The target is the enamine deaminase RidA (YjgF/YER057c/UK114 family) from Actinokineospora auranticolor.

Target sequence: MINPATWSVAMGFNQGEVVSGHTRTLYASGQTAMGDDGNPRHAGDMAAQVALSLDNLAAVLGAAGMSLADLVRLTVYTTDVDLLLRHHGVLTSRLAAAGVAPHTTLLGVARLAIPPLLVELEGTAVA

Starting nanobody, numbered sequentially along the chain: DVQLVESGGGLVQPGGSLRLSCAASESIIRTYLLAWYRQGPGEQRELVAVITKNGDLWYADSVKGRFTISRDNAKNMVYLLMSNLRPEDTAVYYCNRDESGPWGQGTQVTVSS

Backbone model:
């Protein structure tokens, strides 16, 4: 655990972490609430979009022989930060169930590439 | 929350045009995206067109180039202009901000010769 400053430890997170001894790195493309047919799902529904985005991220990890437990980094892009934070428990509960706490950045953006989408998850995993 | 009201459906011949209307409140139009959905006989409801609060547009591939979603903020209306209609466009059309509901009665569009 890396903490050149310690204020974050009192708030429940470390400033960084060195990961070593892995042989494979997965850089997942951003995952959103896209269905298998290439159409957006759950327009207007943040909780359902977070859930489907996580399912899609887990599917990418699974295709690479990994799982959510292998995430070391997660970036969250959203068009509505306050709405995401009201439903943040969907994300944190799923990650806790997988036994993982990836280092996370959450950002508000003007829009995602496909307008009905509210949230995009970009993950990095190592094994 | 304030109910969205669909209107403008009817019977048209293939190749015809029709404009659907969605009456909404000022707060809904400025706060939320608005979308048109449709449900054909024996089919699941599908997303057809979206206009975001910032005016960005999205269309399903099945209607792209034929349907146009638009918004009139002065009248608190969202429209779906449907051109070159086909029999497979026959459905009940719904306007909503959230697919979880509640849903209005919808407006029936029937494309038949």
């Amino acid at each position: 655990m890396i903490n050149p400053a310690t204020w974050s430890v009192a708030m429940g997170f470390n400033q960084g972490e060195v990961v070593s001894g892995h042989t494979r790195t997965l850089y997942a493309s951003g995952q959103t609430a896209m269905g298998d047919d290439g159409n957006p799902r759950h327009a207007g529904d943040m909780a359902a979009q977070v859930a489907l985005s996580l399912d899609n991220l887990a599917a990418v990890l699974g295709a690479a022989g990994m799982s959510l437990a292998d995430l070391v980094r997660l970036t969250v892009y959203t068009t509505d930060v306050d709405l995401l934070l009201r439903h943040h428990g969907v994300l944190t509960s799923r990650l806790a169930a997988a036994g993982v706490a990836p280092h996370t950045t959450l950002l508000g953006v003007a829009r995602l590439a496909i307008p009905p989408l509210l949230v995009e998850l970009e993950g990095t995993a190592v094994a | 929350d304030v109910q969205l009201v669909e209107s403008g459906g009817g019977l048209v011949q293939p190749g015809g045009s029709l404009r659907l209307s969605c009456a909404a409140s000022e707060s809904i139009i400025r706060t939320y995206l608005l979308a048109w959905y449709r449900q054909g006989p024996g089919e699941q409801r599908e997303l057809v067109a979206v206009i975001t609060k910032n005016g960005d547009l999205w269309y399903a591939d099945s209607v792209k180039g034929r349907f146009t979603i638009s918004r009139d903020n002065a009248k608190n209306m969202v429209y779906l202009l449907m051109s070159n209609l086909r029999p497979e466009d026959t459905a009940v059309y719904y306007c909503n901000r959230d697919e979880s509901g509640p849903w209005g009665q919808g407006t029936q569009v029937t494309v038949s010769s």

All structures and binding outcomes here are predictions from modeling, not measurements.

## Candidate 1

The replacements R97I and E99Q alter the binder's CDR3, where R97 grazes target A43 and G44, and E99 packs against and hydrogen-bonds to target H42. When the pair is modeled, the complex is strongly destabilized, and the starting design remains the incumbent.

No reliable binding arrangement emerges. Removing two charges may disturb the loop or its hold on H42.

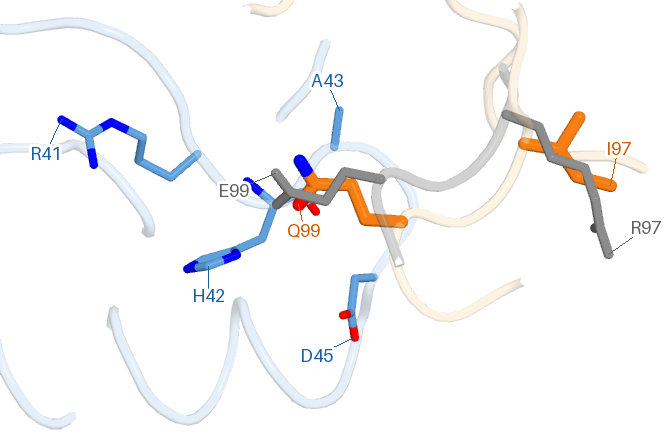
R97I and E99Q near target H42, A43 and D45, with old side chains gray, new ones orange and target residues blue. These views use one predicted model apiece and draw its polar contacts as dashes; the discussion ignores those that don't recur across predictions.

## Candidate 2

V50T changes a CDR2 valine resting on target P116, and D98V an aspartate brushing target A43, G44 and D45. In a word, the prediction is worse, so neither is kept.

The model cannot place this binder with confidence. Threonine matches valine's shape, but its hydroxyl may suit the nonpolar proline ring poorly; D98V could equally be responsible.

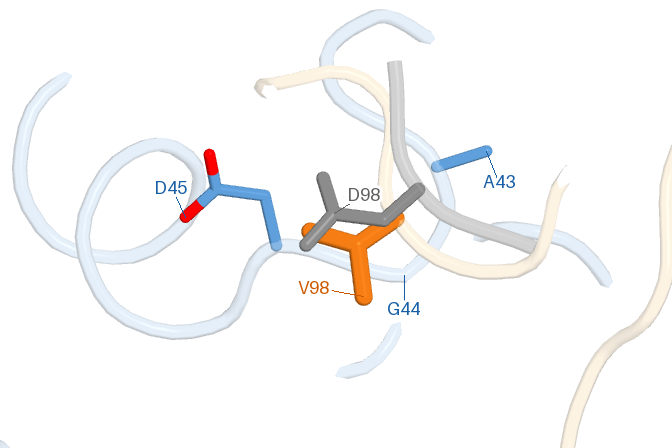
D98V beside target A43, G44 and D45.

## Candidate 3

T52I replaces a threonine lying against target P115, while S100A replaces a serine with no consistent target contact. The pair is worth a look because it improves predicted binding, and it becomes the incumbent.

I52 packs against both target R111 and P115, and A100 grazes target D45. Binder Y32 gains contact with target T79 and L118, and binder L33 with P116, while binder D56 leaves P115. Isoleucine plausibly covers the proline and the arginine's hydrocarbon stem better, though neither replacement is tested alone.

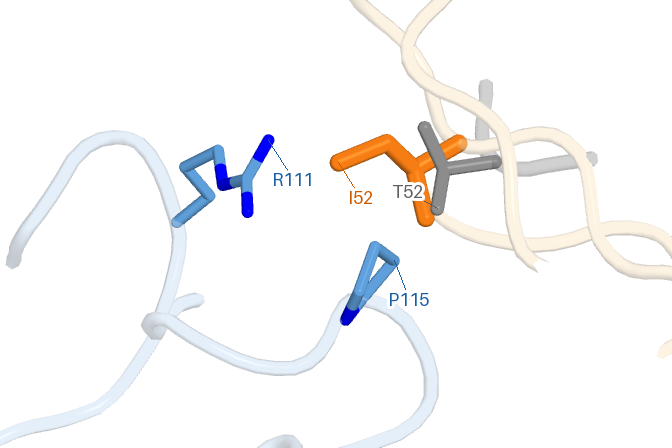
T52I beside target R111 and P115.

## Candidate 4

D56S and L57S change neighbors in CDR2. D56 packs against target R111 and forms a salt bridge with it, whereas L57 only skims target P115. With both serines in place, the binder is predicted to bind about as before, and the incumbent stays.

S56 hydrogen-bonds to R111, and S57 still skims P115. A neutral polar partner may therefore be able to stand in for the salt bridge.

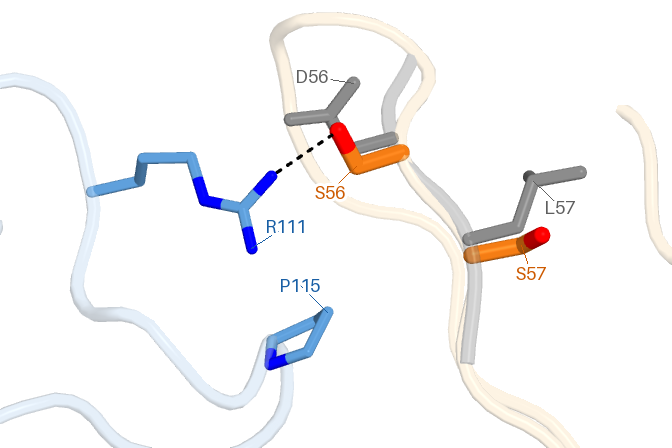
D56S and L57S near target R111 and P115.

## Candidate 5

L33V shortens a CDR1 leucine that packs against target A43 and P116. D98H replaces an aspartate lying on target G44, close to the like charge of target D45. When these are modeled, the complex is greatly destabilized, and both are discarded.

There is no dependable pose to inspect. Valine may be too short to span A43 and P116, or histidine too bulky beside G44.

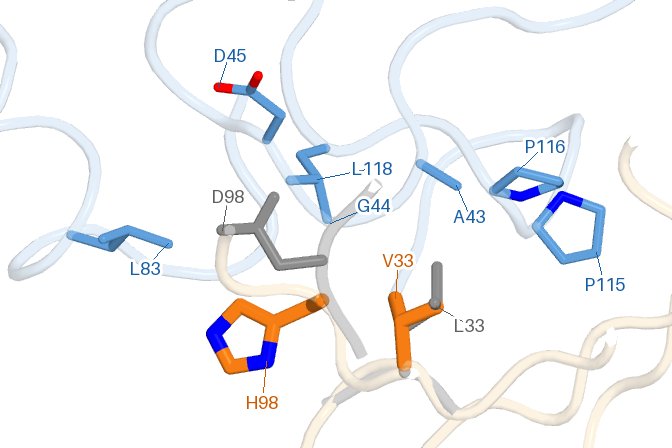
D98H and L33V, overlaid on the earlier pose, near target A43, G44, D45 and P116.

## Candidate 6

L57V trims the leucine at the edge of target P115, and D98N neutralizes the aspartate beside target G44 and D45. The one-word forecast is better, making this the new incumbent.

V57 still only skims P115, but N98 hydrogen-bonds to the G44 backbone and packs against G44 and D45. Binder D56 loses its packing on target R111 while keeping the salt bridge. The contacts suggest that asparagine relieves charge repulsion and adds a hydrogen-bond donor at nearly the same size, although L57V may contribute.

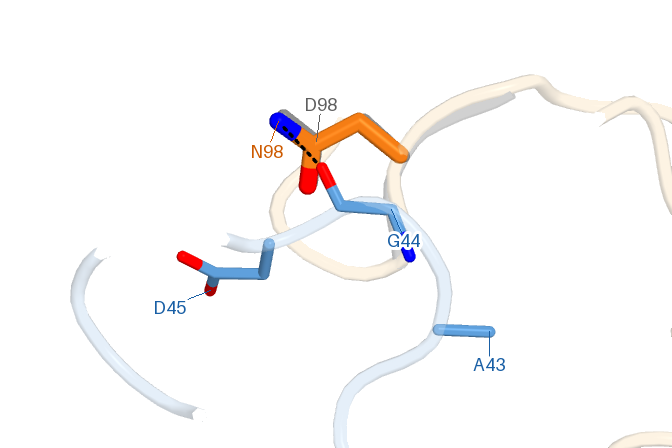
D98N beside target A43, G44 and D45.

## Candidate 7

V50Y puts an aromatic ring where valine meets target P116, and A100N enlarges an alanine that lightly touches target D45. What stands out is that the pair severely impairs predicted binding, so the incumbent holds.

The binder finds no convincing placement. Tyrosine may overfill the space against P116, though the effect of A100N cannot be separated out.

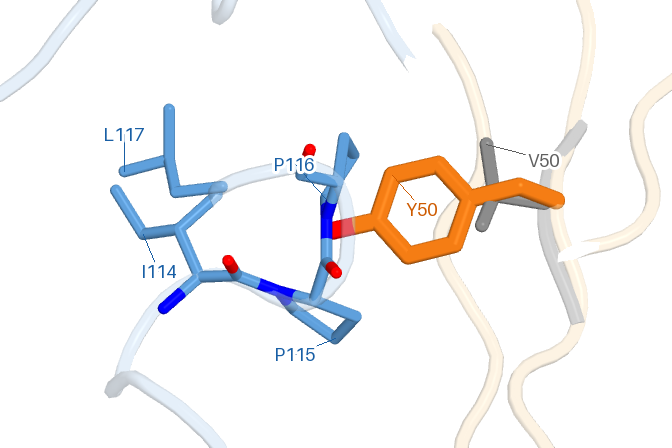
V50Y, overlaid on the earlier pose, near target I114, P115 and P116.

## Candidate 8

D56V removes the salt-bridge partner of target R111. N98Y replaces the asparagine that hydrogen-bonds to target G44 and packs against G44 and D45. Carrying both, the binder is expected to bind far more loosely, and they are dropped.

The modeled arrangement is too uncertain to read. Valine's side chain cannot hydrogen-bond to R111 as serine's does, and tyrosine may be too large for asparagine's niche.

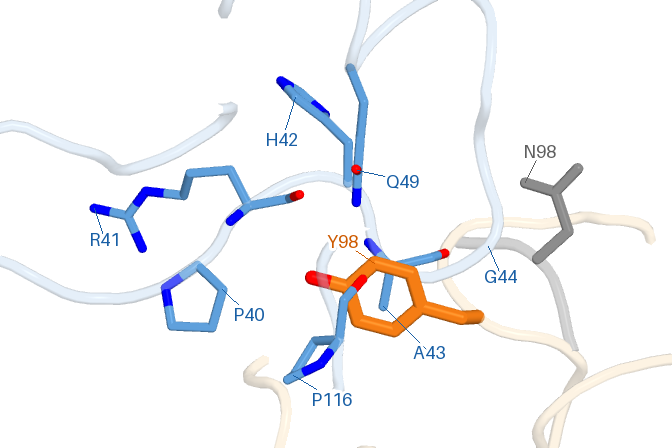
N98Y, overlaid on the earlier pose, near target H42, A43 and G44.

## Candidate 9

Y32D replaces the tyrosine packed against target T79 and L118, and V50I adds a carbon to the valine on target P116. When both are modeled, the complex loses much of its stability, so the incumbent is unchanged.

No trustworthy pose results. A short, charged aspartate is probably a poor substitute for a ring against leucine, and that alone could mask any tolerance for V50I.

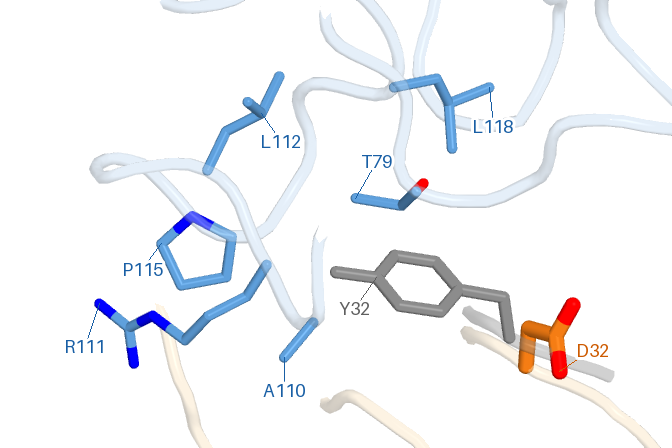
Y32D near target T79 and L118.

## Candidate 10

L33I reshapes the leucine on target A43 and P116. E99Q changes a glutamate that now packs against target H42 and hydrogen-bonds to the target A43 backbone. Summed up briefly, the prediction is far worse, and neither is retained.

Both changes are conservative, and without a reliable pose the contacts offer no explanation. Isoleucine branches closer to the backbone than leucine, which might spoil the fit.

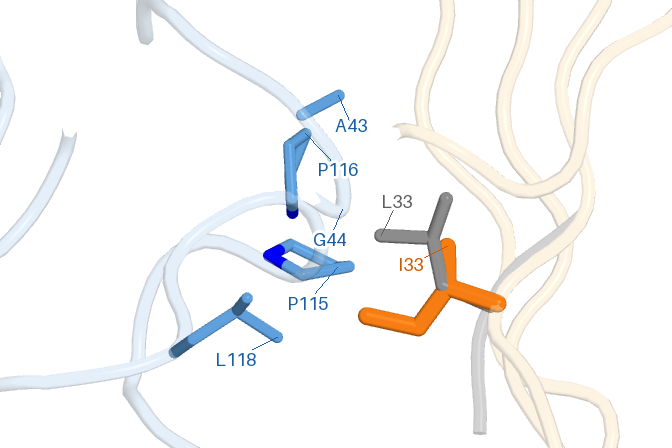
L33I, overlaid on the earlier pose, near target A43 and P116.

## Candidate 11

I52M alters the isoleucine on target R111 and P115, while W58Q removes a tryptophan spanning target P40, P115 and P116. The pair is notable for sharply weakening predicted binding, and the incumbent stands.

The model settles on no clear placement. Aromatic faces pack well against proline rings, so losing the broad indole is a likely cost; the more flexible methionine may add to it.

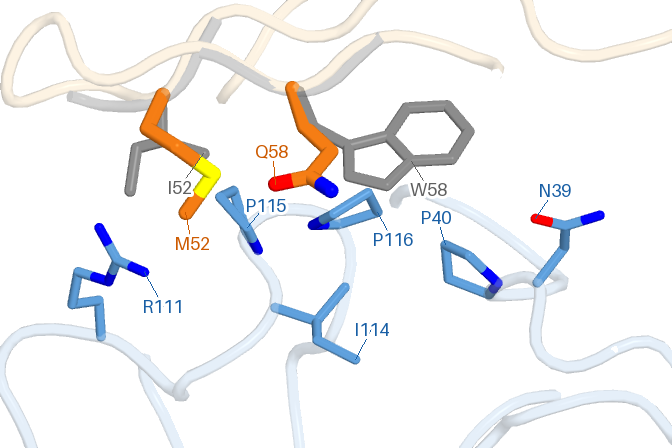
W58Q and I52M, overlaid on the earlier pose, near target P40, R111, P115 and P116.

## Candidate 12

L33T puts a small polar residue where leucine meets target A43 and P116, and A100N again changes the alanine near target D45. With these installed, the binder is predicted to hold the target much more loosely, so both are set aside.

The pose is again unreliable. Threonine, like valine and isoleucine, branches early and may lack leucine's reach, but A100N has also appeared in another weak candidate.

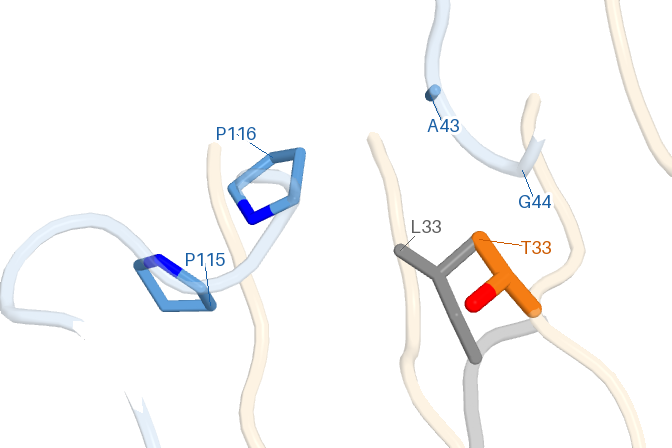
L33T near target A43 and P116.

## Candidate 13

W58F shrinks the ring system on target P40, P115 and P116, and N98Q lengthens the amide bonded to target G44. When the two are modeled, the complex is heavily destabilized, and the incumbent remains.

F58 keeps all three prolines and adds target I114. Q98, however, leaves G44 and D45 for target L83 and L118. Binder E99 loses a hydrogen bond to the target A43 backbone, while binder Y37 gains one. The longer amide seems to disrupt CDR3's fit, though the smaller ring may matter too.

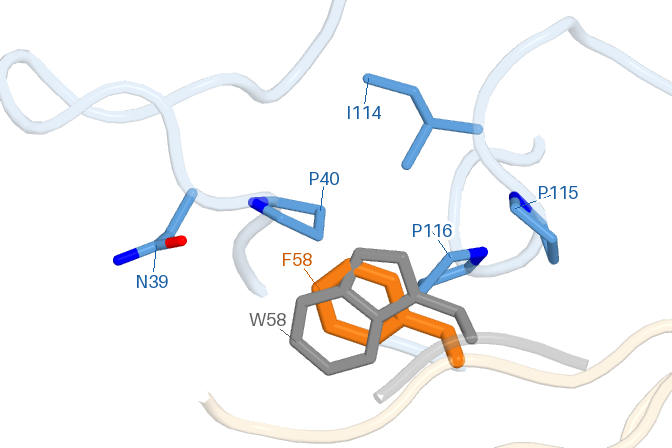
W58F near target P40, I114, P115 and P116.

## Candidate 14

Y32K replaces the ring on target T79 and L118, and I52M the branched side chain on target R111 and P115. The short verdict from modeling is much worse, so neither carries forward.

No credible arrangement is found. Lysine, like aspartate, trades a flat packing surface for a charge, which may be unwelcome here. I52M remains a possible cause as well.

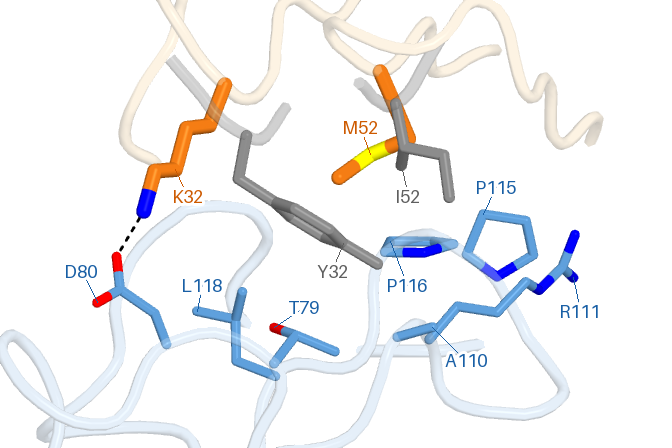
Y32K and I52M near target T79, R111, P115 and L118.

## Candidate 15

R30S changes an arginine without lasting target contact. E99S shortens the glutamate that packs against target H42 and hydrogen-bonds to the target A43 backbone. The pair deserves attention because it strengthens predicted binding, and it takes over as incumbent.

S30 makes no consistent contact either, and S99 keeps the same interactions, including a backbone-to-backbone bond with A43. The contacts thus do not explain the gain. They do suggest that the negative charge at 99 is dispensable, so its loss is an unlikely explanation for the E99Q candidates.

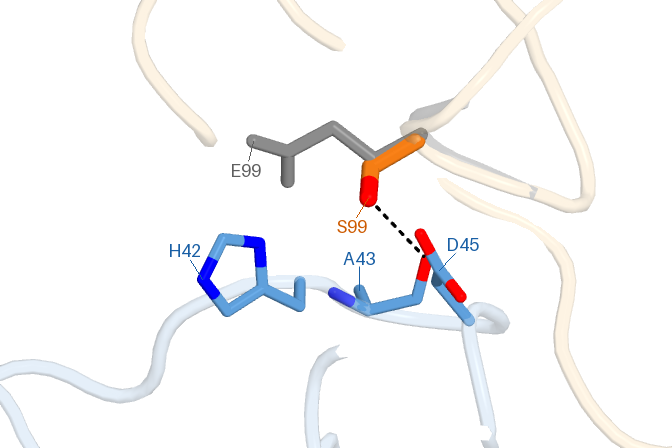
E99S beside target H42, A43 and D45.

## Candidate 16

L33V again shortens the leucine on target A43 and P116, this time with D56I, which replaces the aspartate packed against and salt-bridged to target R111. With both present, the binder is expected to bind far less tightly, and the incumbent is kept.

The model offers no firm pose. Reduced reach at 33 and the loss of a polar partner for R111 are both plausible causes.

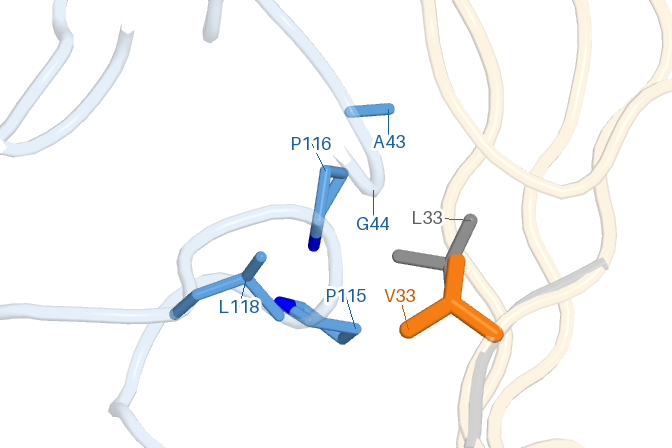
L33V, overlaid on the earlier pose, near target A43 and P116.

## What the predictions favor

The best design overall is candidate 15, carrying R30S, T52I, L57V, D98N, E99S and S100A. It is predicted to bind far better than the starting nanobody, with moderate confidence in the modeled interface.

Final sequence: DVQLVESGGGLVQPGGSLRLSCAASESIISTYLLAWYRQGPGEQRELVAVIIKNGDVWYADSVKGRFTISRDNAKNMVYLLMSNLRPEDTAVYYCNRNSAGPWGQGTQVTVSS

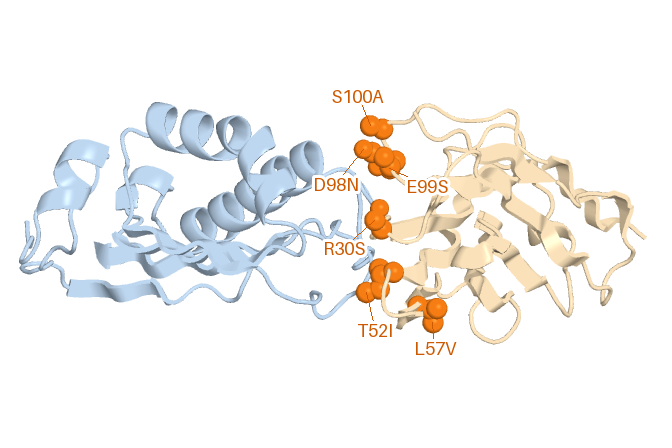
The whole final complex, with the target pale blue, the binder pale orange and side chains that differ from the start as orange spheres.

The predictions favor nonpolar coverage of the target's proline-rich loops. In the binder, that means tryptophan at 58 across P40, P115 and P116, isoleucine at 52 on R111 and P115, and compact valine at 50 on P116. Leucines at 33 and framework position 47 span A43 and P116, and tyrosine at 32 covers T79 and L118.

Polar contacts complete the fit. Target R111 appears to want a polar partner at binder position 56, either aspartate or serine. The target loop from H42 to D45 favors small, neutral residues that bond to its backbone, namely asparagine at 98 and serine at 99.

The models argue against a negative charge or added bulk at binder position 98, charges at 32, early-branching side chains at 33, nonpolar ones at 56 and smaller ones at 58. Because every replacement comes paired with another, these preferences are inferences rather than isolated effects.